# Designing a minibinder against Na(+)-translocating NADH-quinone reductase subunit B

The target is subunit B of the Na(+)-translocating NADH-quinone reductase from Enterovibrio, or possibly one domain of it. Its binding site combines strands, loops and short stretches of helix, with both hydrophobic and charged side chains.

Target sequence: MQAHSSSQTAIIVSCGDSGKYLTAVDIGNGIKTYDRDKVGELIYFECLQRAKSHLAEKGFQEAELQIDSVYDEMIGEAACDSSSYTIPIP

The starting design is a 75-residue minibinder that faces this site with its second and third helices and the loop between them.

Starting sequence: PSRMELIREMLIMMKYVINMIKKKGFSKKKKKKLKKILFTMKIILELFLNDDISEEEFLKSMKRVRRKIERVLNN

The predicted pose of the binder on its target:
């Protein structure tokens, strides 16, 4: 049983051209709340393992990795193809 | 196919895409699409090497990537 009444989904977003990653949490409302530093700026992780470590510190045991694919969005037909993966944390 | 054969197949596909990006005759838009696909391939391979995804999921992902490459090259 989950610890909260609402499900929380940990999300890692790959940033295509930069090769960096963002982390976020969706509390079940479909809105991603991205992790920010003390001054309110987005936290960019240099690699997947660092993003995983951040989420592990928050107590997550899995996350949805979303690979940003402009090609799939542009053609529309690939919308049914998954560009996300459920991966273990750490 | 064995785990090593699957990894080799992905590396061969990645090398093919790299060669297509370097060759003349493709538009900047097409090369940009190929670079995005290559980035996706690198992530999928990393997931497989880390055992974050199963062999079945890796095979499915390779098929999807192959179709994306084919569509870019045929348009």
């Amino acid at each position: 049983m989950q610890a909260h009444s609402s499900s929380q989904t940990a999300i890692i977003v790959s940033c295509g051209d930069s090769g960096k990653y963002l982390t976020a949490v969706d509390i079940g409302n479909g809105i991603k709340t991205y992790d920010r530093d003390k001054v309110g700026e987005l936290i960019y992780f240099e690699c997947l393992q660092r993003a995983k470590s951040h989420l592990a510190e928050k107590g997550f045991q899995e996350a949805e990795l979303q690979i940003d694919s402009v090609y799939d969005e542009m053609i529309g037909e690939a919308a049914c193809d998954s560009s996300s993966y459920t991966i273990p944390i750490p | 196919p064995s785990r090593m054969e699957l990894i080799r197949e992905m590396l061969i596909m990645m090398k093919y895409v790299i060669n297509m990006i370097k060759k003349k005759g493709f538009s900047k838009k097409k090369k940009k699409k190929l670079k995005k696909i290559l980035f996706t391939m690198k992530i999928i391979l990393e997931l497989f090497l880390n055992d974050d995804i199963s062999e079945e999921e890796f095979l499915k992902s390779m098929k999807r990537v192959r179709r994306k490459i084919e569509r870019v090259l045929n348009n």

All structures and outcomes here come from comparing computed models, and none is measured. Each step makes substitutions in the running best, initially the starting design, and is judged against it.

## The edges of the interface

Step 1 combines Glu46Met, Ile53Met and Arg64Glu, and is predicted to be strongly affinity-reducing. Beforehand, binder Glu46 in helix 2 rests on target Leu48, loop residue Ile53 lies against target Tyr85, and Arg64 in helix 3 hydrogen bonds to that tyrosine and the target's Ser82 backbone. Reversing the arginine's charge could spoil those bonds, but the variant has no reliable pose to inspect. All three substitutions are dropped.

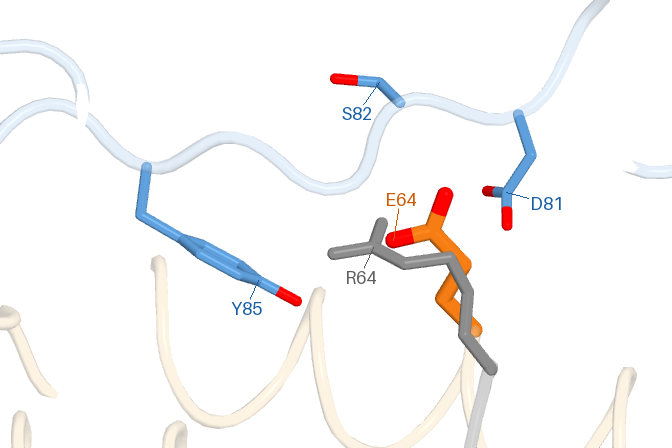
Arg64Glu near target Asp81, Ser82 and Tyr85, with the old side chain gray, the new one orange and target residues blue. The close-ups each come from a single predicted structure, whose polar contacts are dashed; the text follows the consensus of the predictions, so the two can differ.

Step 2 makes Lys33Leu in helix 2, and the modelled interface is about as good as that of the running best. The lysine lies against target Tyr71, whereas the leucine finds no lasting partner. That contact seems to contribute little here, and the starting design stays.

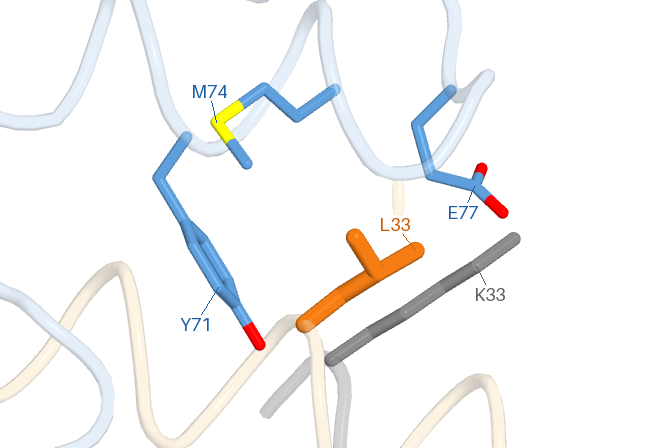
Lys33Leu with target Tyr71, Met74 and Glu77.

Step 3 introduces Lys33Ala, Asp52Gln and Arg71Met, which decrease the predicted affinity. Binder Asp52, in the loop, trades its salt bridge with target Lys52 for a hydrogen bond. Binder residue 71, in helix 3, gives up a salt bridge with target Glu77 to lean on target Tyr71, while Ala33 touches target Val70. The binder's Glu46 and Lys68 also lose contacts. Lost charge pairing is a plausible cause, and nothing is kept.

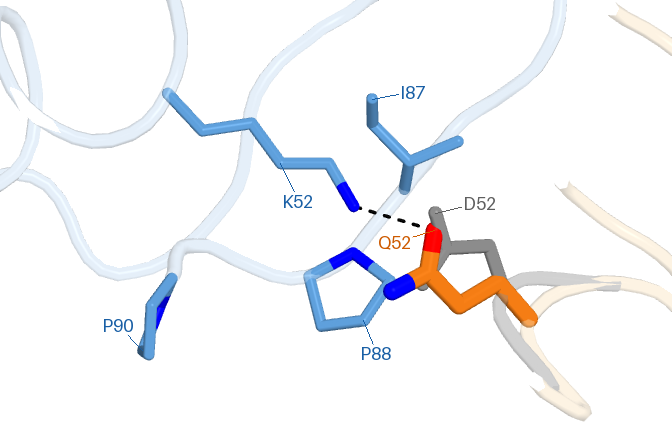
Asp52Gln with target Lys52, Ile87, Pro88 and Pro90.

## Helix 2 on the strands, helix 3 alongside

Step 4 brings Met41Leu, Ile43Thr and Ser61Asp, and the modelled complex appears more stable than the running best. Binder Ile43 only packs against target Ile67. Threonine preserves that contact and adds hydrogen bonds to target Ser14 and Tyr21, suggesting that this patch of strand suits a small, partly polar residue. In helix 3, Asp61 keeps the serine's hydrogen bond to target Tyr85 and adds one to target Ser83. Binder residue 41 makes no consistent contact either way. The credit cannot be divided, and all three carry forward.

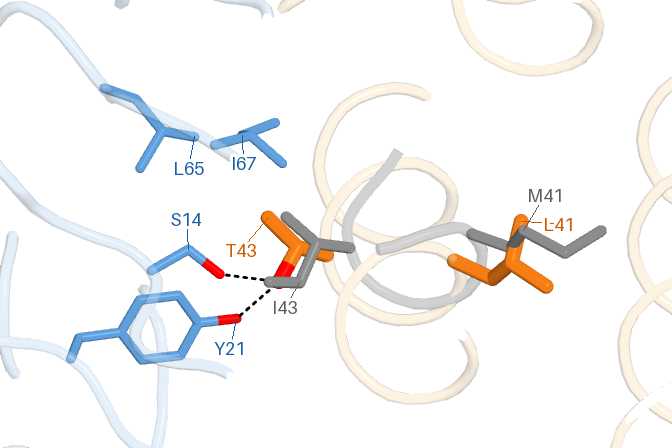
Ile43Thr and Met41Leu with target Ser14, Tyr21, Leu65 and Ile67.

Step 5 is Lys68Met in helix 3, which is predicted to make the binder stickier toward the target. The lysine by now forms a salt bridge with target Asp68, while the methionine has no regular partner. Binder Thr40 and Arg64 also let go of that aspartate, but binder Glu46 gains hydrogen bonds to target Tyr21 and the Leu48 backbone. Removing the lysine may let helix 2 settle better on the strands. Met68 joins the running best.

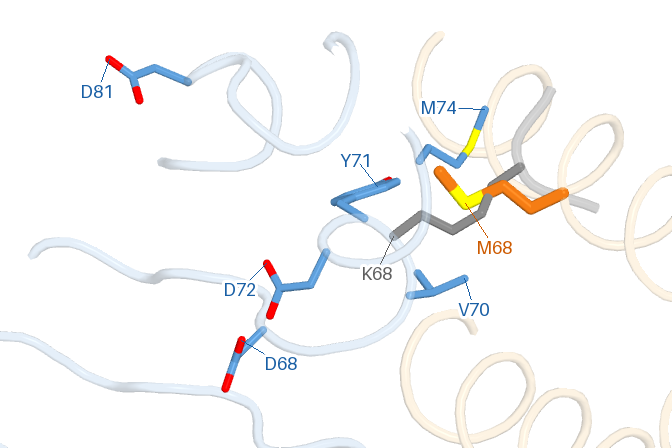
Lys68Met with target Asp68, Val70, Tyr71, Asp72, Met74 and Asp81.

Step 6 applies Lys42Tyr, Glu46Arg and Arg64Gln, and the complex is expected to form far less readily. Binder Lys42 and Arg64 only graze the target, whereas binder Glu46 holds those new hydrogen bonds. Arginine cannot accept hydrogen bonds as a carboxylate does, making it the leading suspect, though no trustworthy pose emerges. The set is discarded.

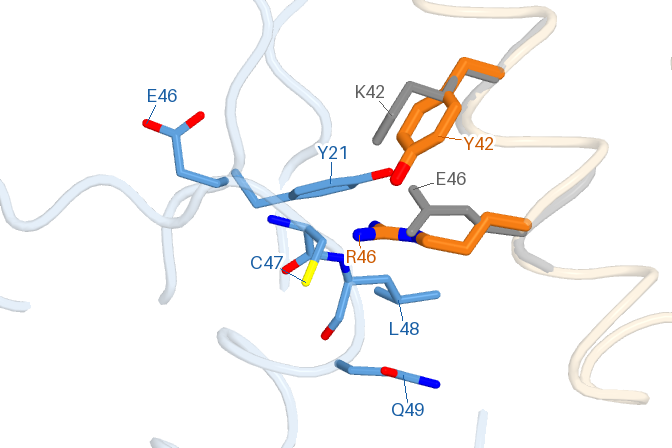
Glu46Arg and Lys42Tyr laid onto the earlier design's pose, near target Tyr21, Glu46, Cys47 and Leu48.

Step 7 tries Phe39Met, Arg64Asn and Arg71Glu, a combination computed to be affinity-reducing. Binder Phe39 in helix 2 spreads over target Ser14, Cys15, Gly16, Gly19, Lys20 and Tyr21, but methionine reaches only the glycines. Glycine leaves backbone exposed, which a flat ring covers well. Since binder positions 64 and 71 have little contact before or after, losing the ring is the likeliest explanation. The running best stands.

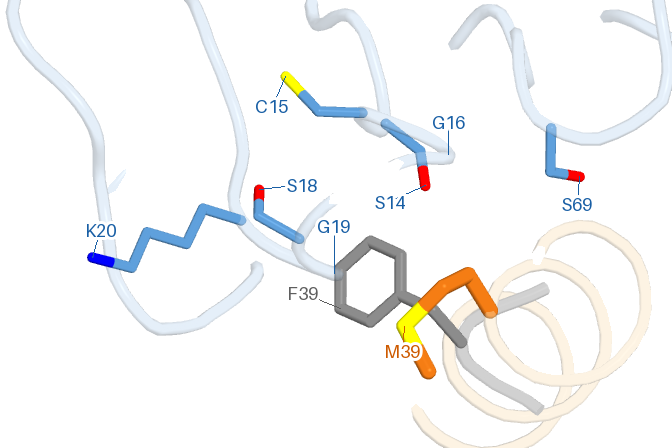
Phe39Met with target Ser14, Cys15, Gly16, Gly19 and Lys20.

Step 8 makes Lys36Leu, Phe39Leu and Glu46Lys, giving a predicted interface far worse than that of the running best. This removes binder Lys36's salt bridge with target Asp17, the aromatic ring and the hydrogen-bonding carboxylate, all along helix 2. The variant cannot be placed with confidence, so any of these losses could be responsible. None of the substitutions is retained.

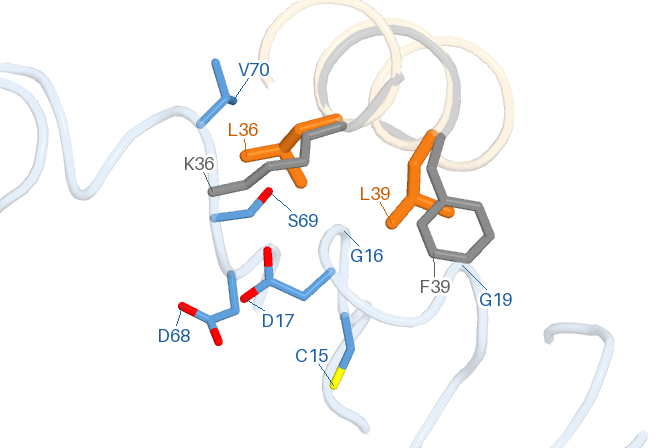
Phe39Leu and Lys36Leu laid onto the earlier design's pose, near target Gly16, Asp17, Gly19 and Ser69.

Step 9 introduces Thr43Ile, Met68Glu and Ile69Val, which sharply decrease the predicted affinity. Binder residues 68 and 69 have no stable target contact beforehand, while isoleucine at 43 lacks the hydroxyl that bonds to target Ser14 and Tyr21. That points toward position 43, although the uncertain pose cannot confirm it. The set is dropped.

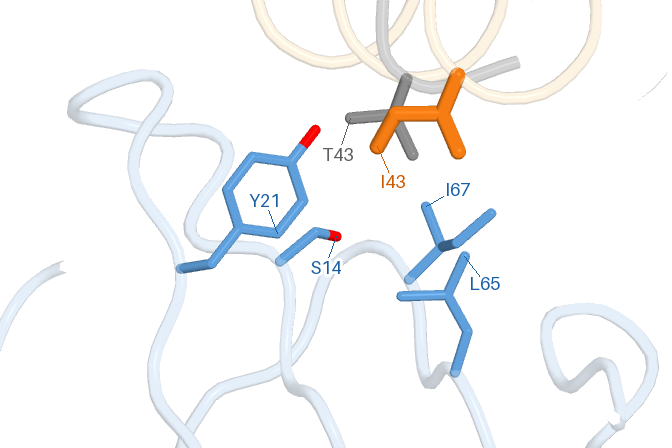
Thr43Ile with target Ser14, Tyr21, Leu65 and Ile67.

## The flanks of helices 2 and 3

Step 10 brings Lys32Ser, Ile53Leu and Arg71Tyr, and the modelled complex appears about as stable as the running best. Binder Lys32 only brushes target Asp17, so serine gives up little. Leu53 sits against target Tyr85 as isoleucine does, and the new tyrosine hardly reaches target Met74. The substitutions seem tolerated but are not adopted.

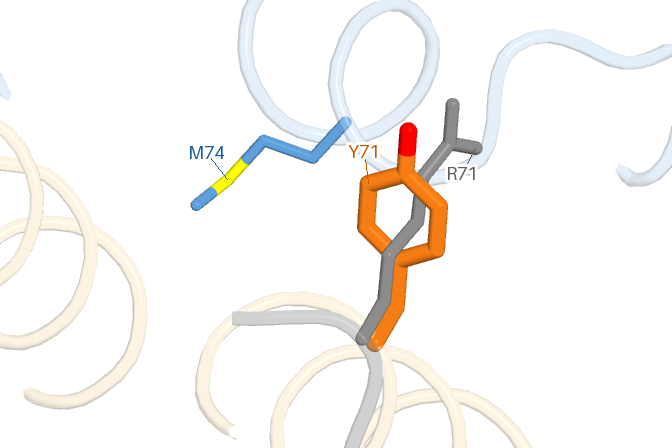
Arg71Tyr beside target Met74.

Step 11 combines Lys36Asn, Asp52Ile and Glu57Gln, which are predicted to leave the binder much less sticky. Binder Lys36 and Asp52 pair with target Asp17 and Lys52 at opposite ends of helix 2, and Glu57 lies against target Tyr85. Neutral replacements cannot make either salt bridge, which may be why no convincing pose is found. The running best is unchanged.

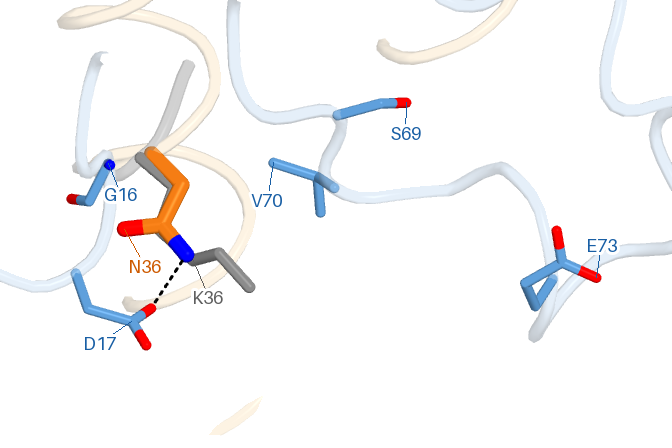
Lys36Asn with target Gly16, Asp17, Ser69, Val70 and Glu73.

Step 12 applies Met68Glu alone, and the complex is expected to form about as readily. The glutamate just skims target Val70 and Tyr71, where methionine has no firm contact. This suggests that step 5 owes more to losing lysine than to gaining methionine, and that step 9's decline involves Thr43Ile or Ile69Val. Met68 stays.

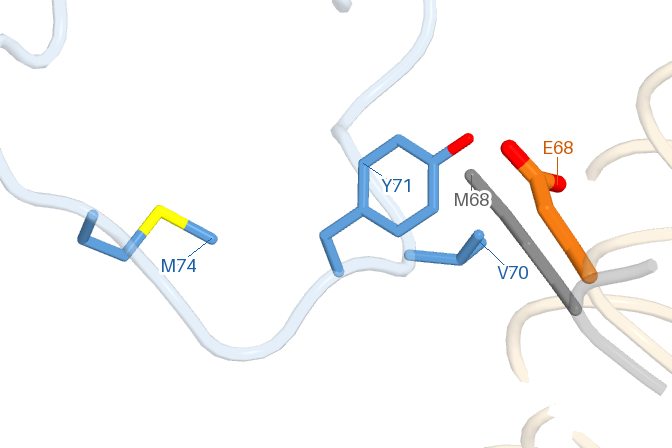
Met68Glu with target Val70, Tyr71 and Met74.

Step 13 tries Lys42Arg, Glu46Val and Ile53Val, a set computed to be strongly affinity-reducing. The substitutions at binder positions 42 and 53 are conservative, but valine at 46 cannot make the glutamate's hydrogen bonds to target Tyr21 and Leu48. That loss is the natural suspect, though there is no dependable pose to check. All three are dropped.

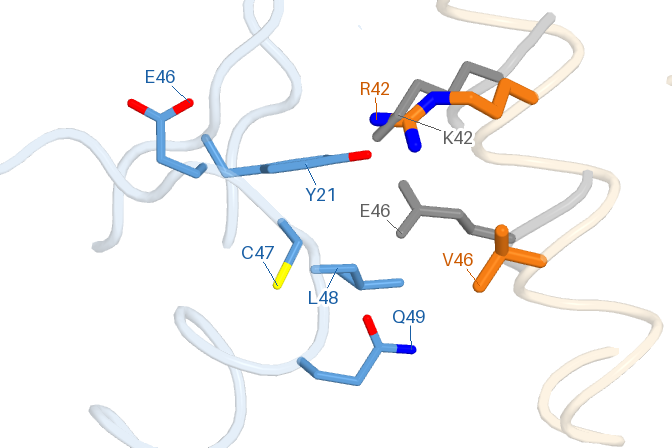
Glu46Val and Lys42Arg near target Tyr21, Glu46, Cys47 and Leu48.

Step 14 makes Lys32Arg, Lys33Leu and Glu57Arg, and the predicted interface is better than that of the running best. Binder Arg32 forms salt bridges with target Asp17 and Glu73, where lysine scarcely touched Asp17. Leu33 gives up the lysine's pairing with Glu73 and nestles against target Val70, Glu73 and Met74. In helix 3, Arg57 stays on target Tyr85 and adds hydrogen bonds to the target backbone at Ser82 and Ser84. Lys33Leu alone was neutral in the starting design, so it may depend on the other substitutions or simply accompany them. All three carry forward.

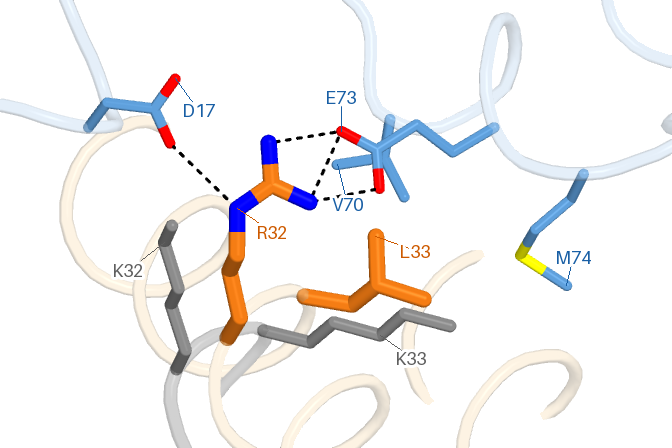
Lys33Leu and Lys32Arg with target Asp17, Val70, Glu73 and Met74.

## The connecting loop and helix 3

Step 15 introduces Asp52Asn, which decreases the predicted affinity. The asparagine still touches target Ile87, but the salt bridge to target Lys52 becomes a hydrogen bond, and binder Thr43 and Glu46 lose some of their contacts. The side chains are nearly the same shape, so the charge is probably what matters, consistent with steps 3 and 11. Asp52 stays.

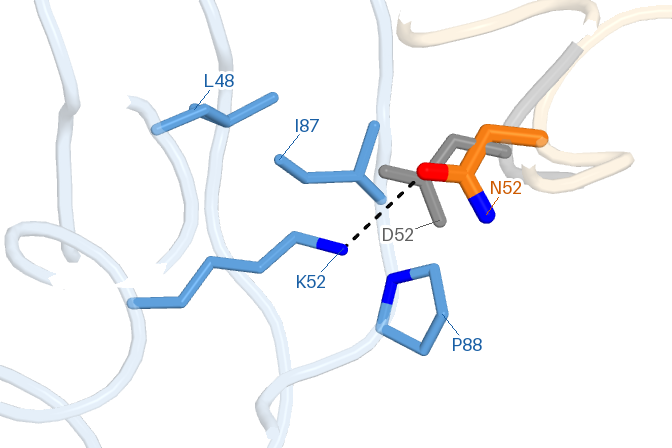
Asp52Asn with target Leu48, Lys52, Ile87 and Pro88.

Step 16 brings Thr40Ile, Asn50Asp and Ile53Lys, and the modelled complex appears far less stable than the running best. Binder Thr40 rests on target Ile67, Asn50 grazes target Leu48 and Lys52, and Ile53 sits against target Tyr85. A charge may fit poorly at that hydrophobic loop position, but without a credible pose the cause remains open. The set is discarded.

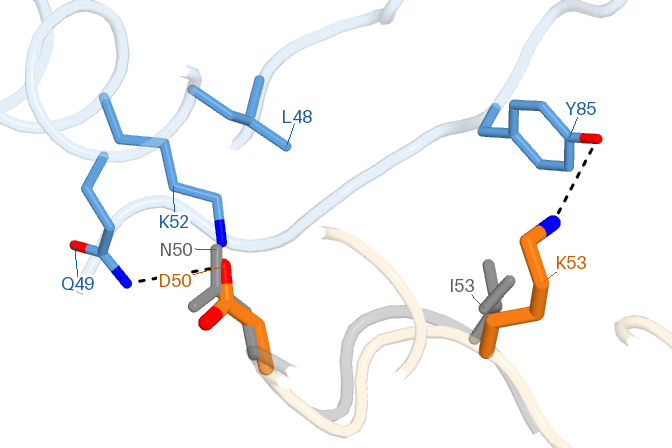
Asn50Asp and Ile53Lys with target Leu48, Gln49, Lys52 and Tyr85.

Step 17 is Met68Phe, predicted to make the binder no more or less sticky. The methionine now leans on target Tyr71, while phenylalanine reaches target Val70, Glu73 and Met74. Binder Thr43 and Arg64 gain contacts, but binder Arg32 loses its salt bridge with Glu73, so the changes may cancel. Met68 is kept.

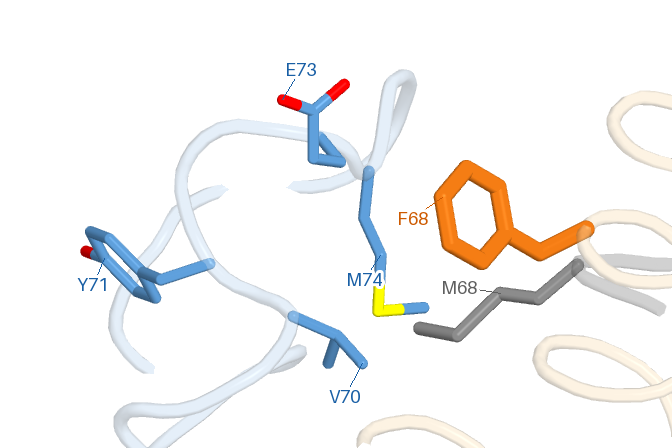
Met68Phe with target Val70, Tyr71, Glu73 and Met74.

## What the target wants across the interface

The best design overall comes from step 14 and carries Lys32Arg, Lys33Leu, Met41Leu, Ile43Thr, Glu57Arg, Ser61Asp and Lys68Met. It is predicted to bind far better than the starting design, with a confidently modelled interface.

Final sequence: PSRMELIREMLIMMKYVINMIKKKGFSKKKKRLLKKILFTLKTILELFLNDDISEERFLKDMKRVRRMIERVLNN

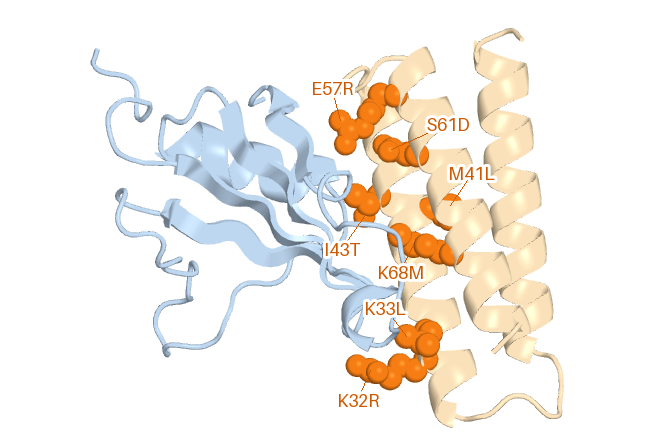
The final complex, with the target pale blue, the binder pale orange and side chains that differ from the start as orange spheres.

The predictions favor a helix 2 with an aromatic ring at 39 over the target's Gly16 and Gly19, a small hydroxyl side chain at 43 for target Ser14 and Tyr21, and glutamate at 46 for target Tyr21 and the Leu48 backbone. Every variant replacing binder Glu46 fares far worse, though always with other substitutions. Binder Leu47, never varied, covers target Leu48, Leu65, Tyr85 and Ile87.

At the ends of this helix, the models favor complementary charges: binder Arg32 and Lys36 facing the target's Asp17 and Glu73 region, and binder Asp52 facing target Lys52. Around target Tyr85, they favor isoleucine or leucine at binder position 53, with hydrogen-bonding Arg57 and Asp61. Binder position 68 accepts methionine, glutamate or phenylalanine.

The predictions argue most directly against neutralizing binder Asp52 or keeping lysine at 68. On evidence from combined substitutions, they also argue against removing the ring at 39, the hydroxyl at 43 or the carboxylate at 46.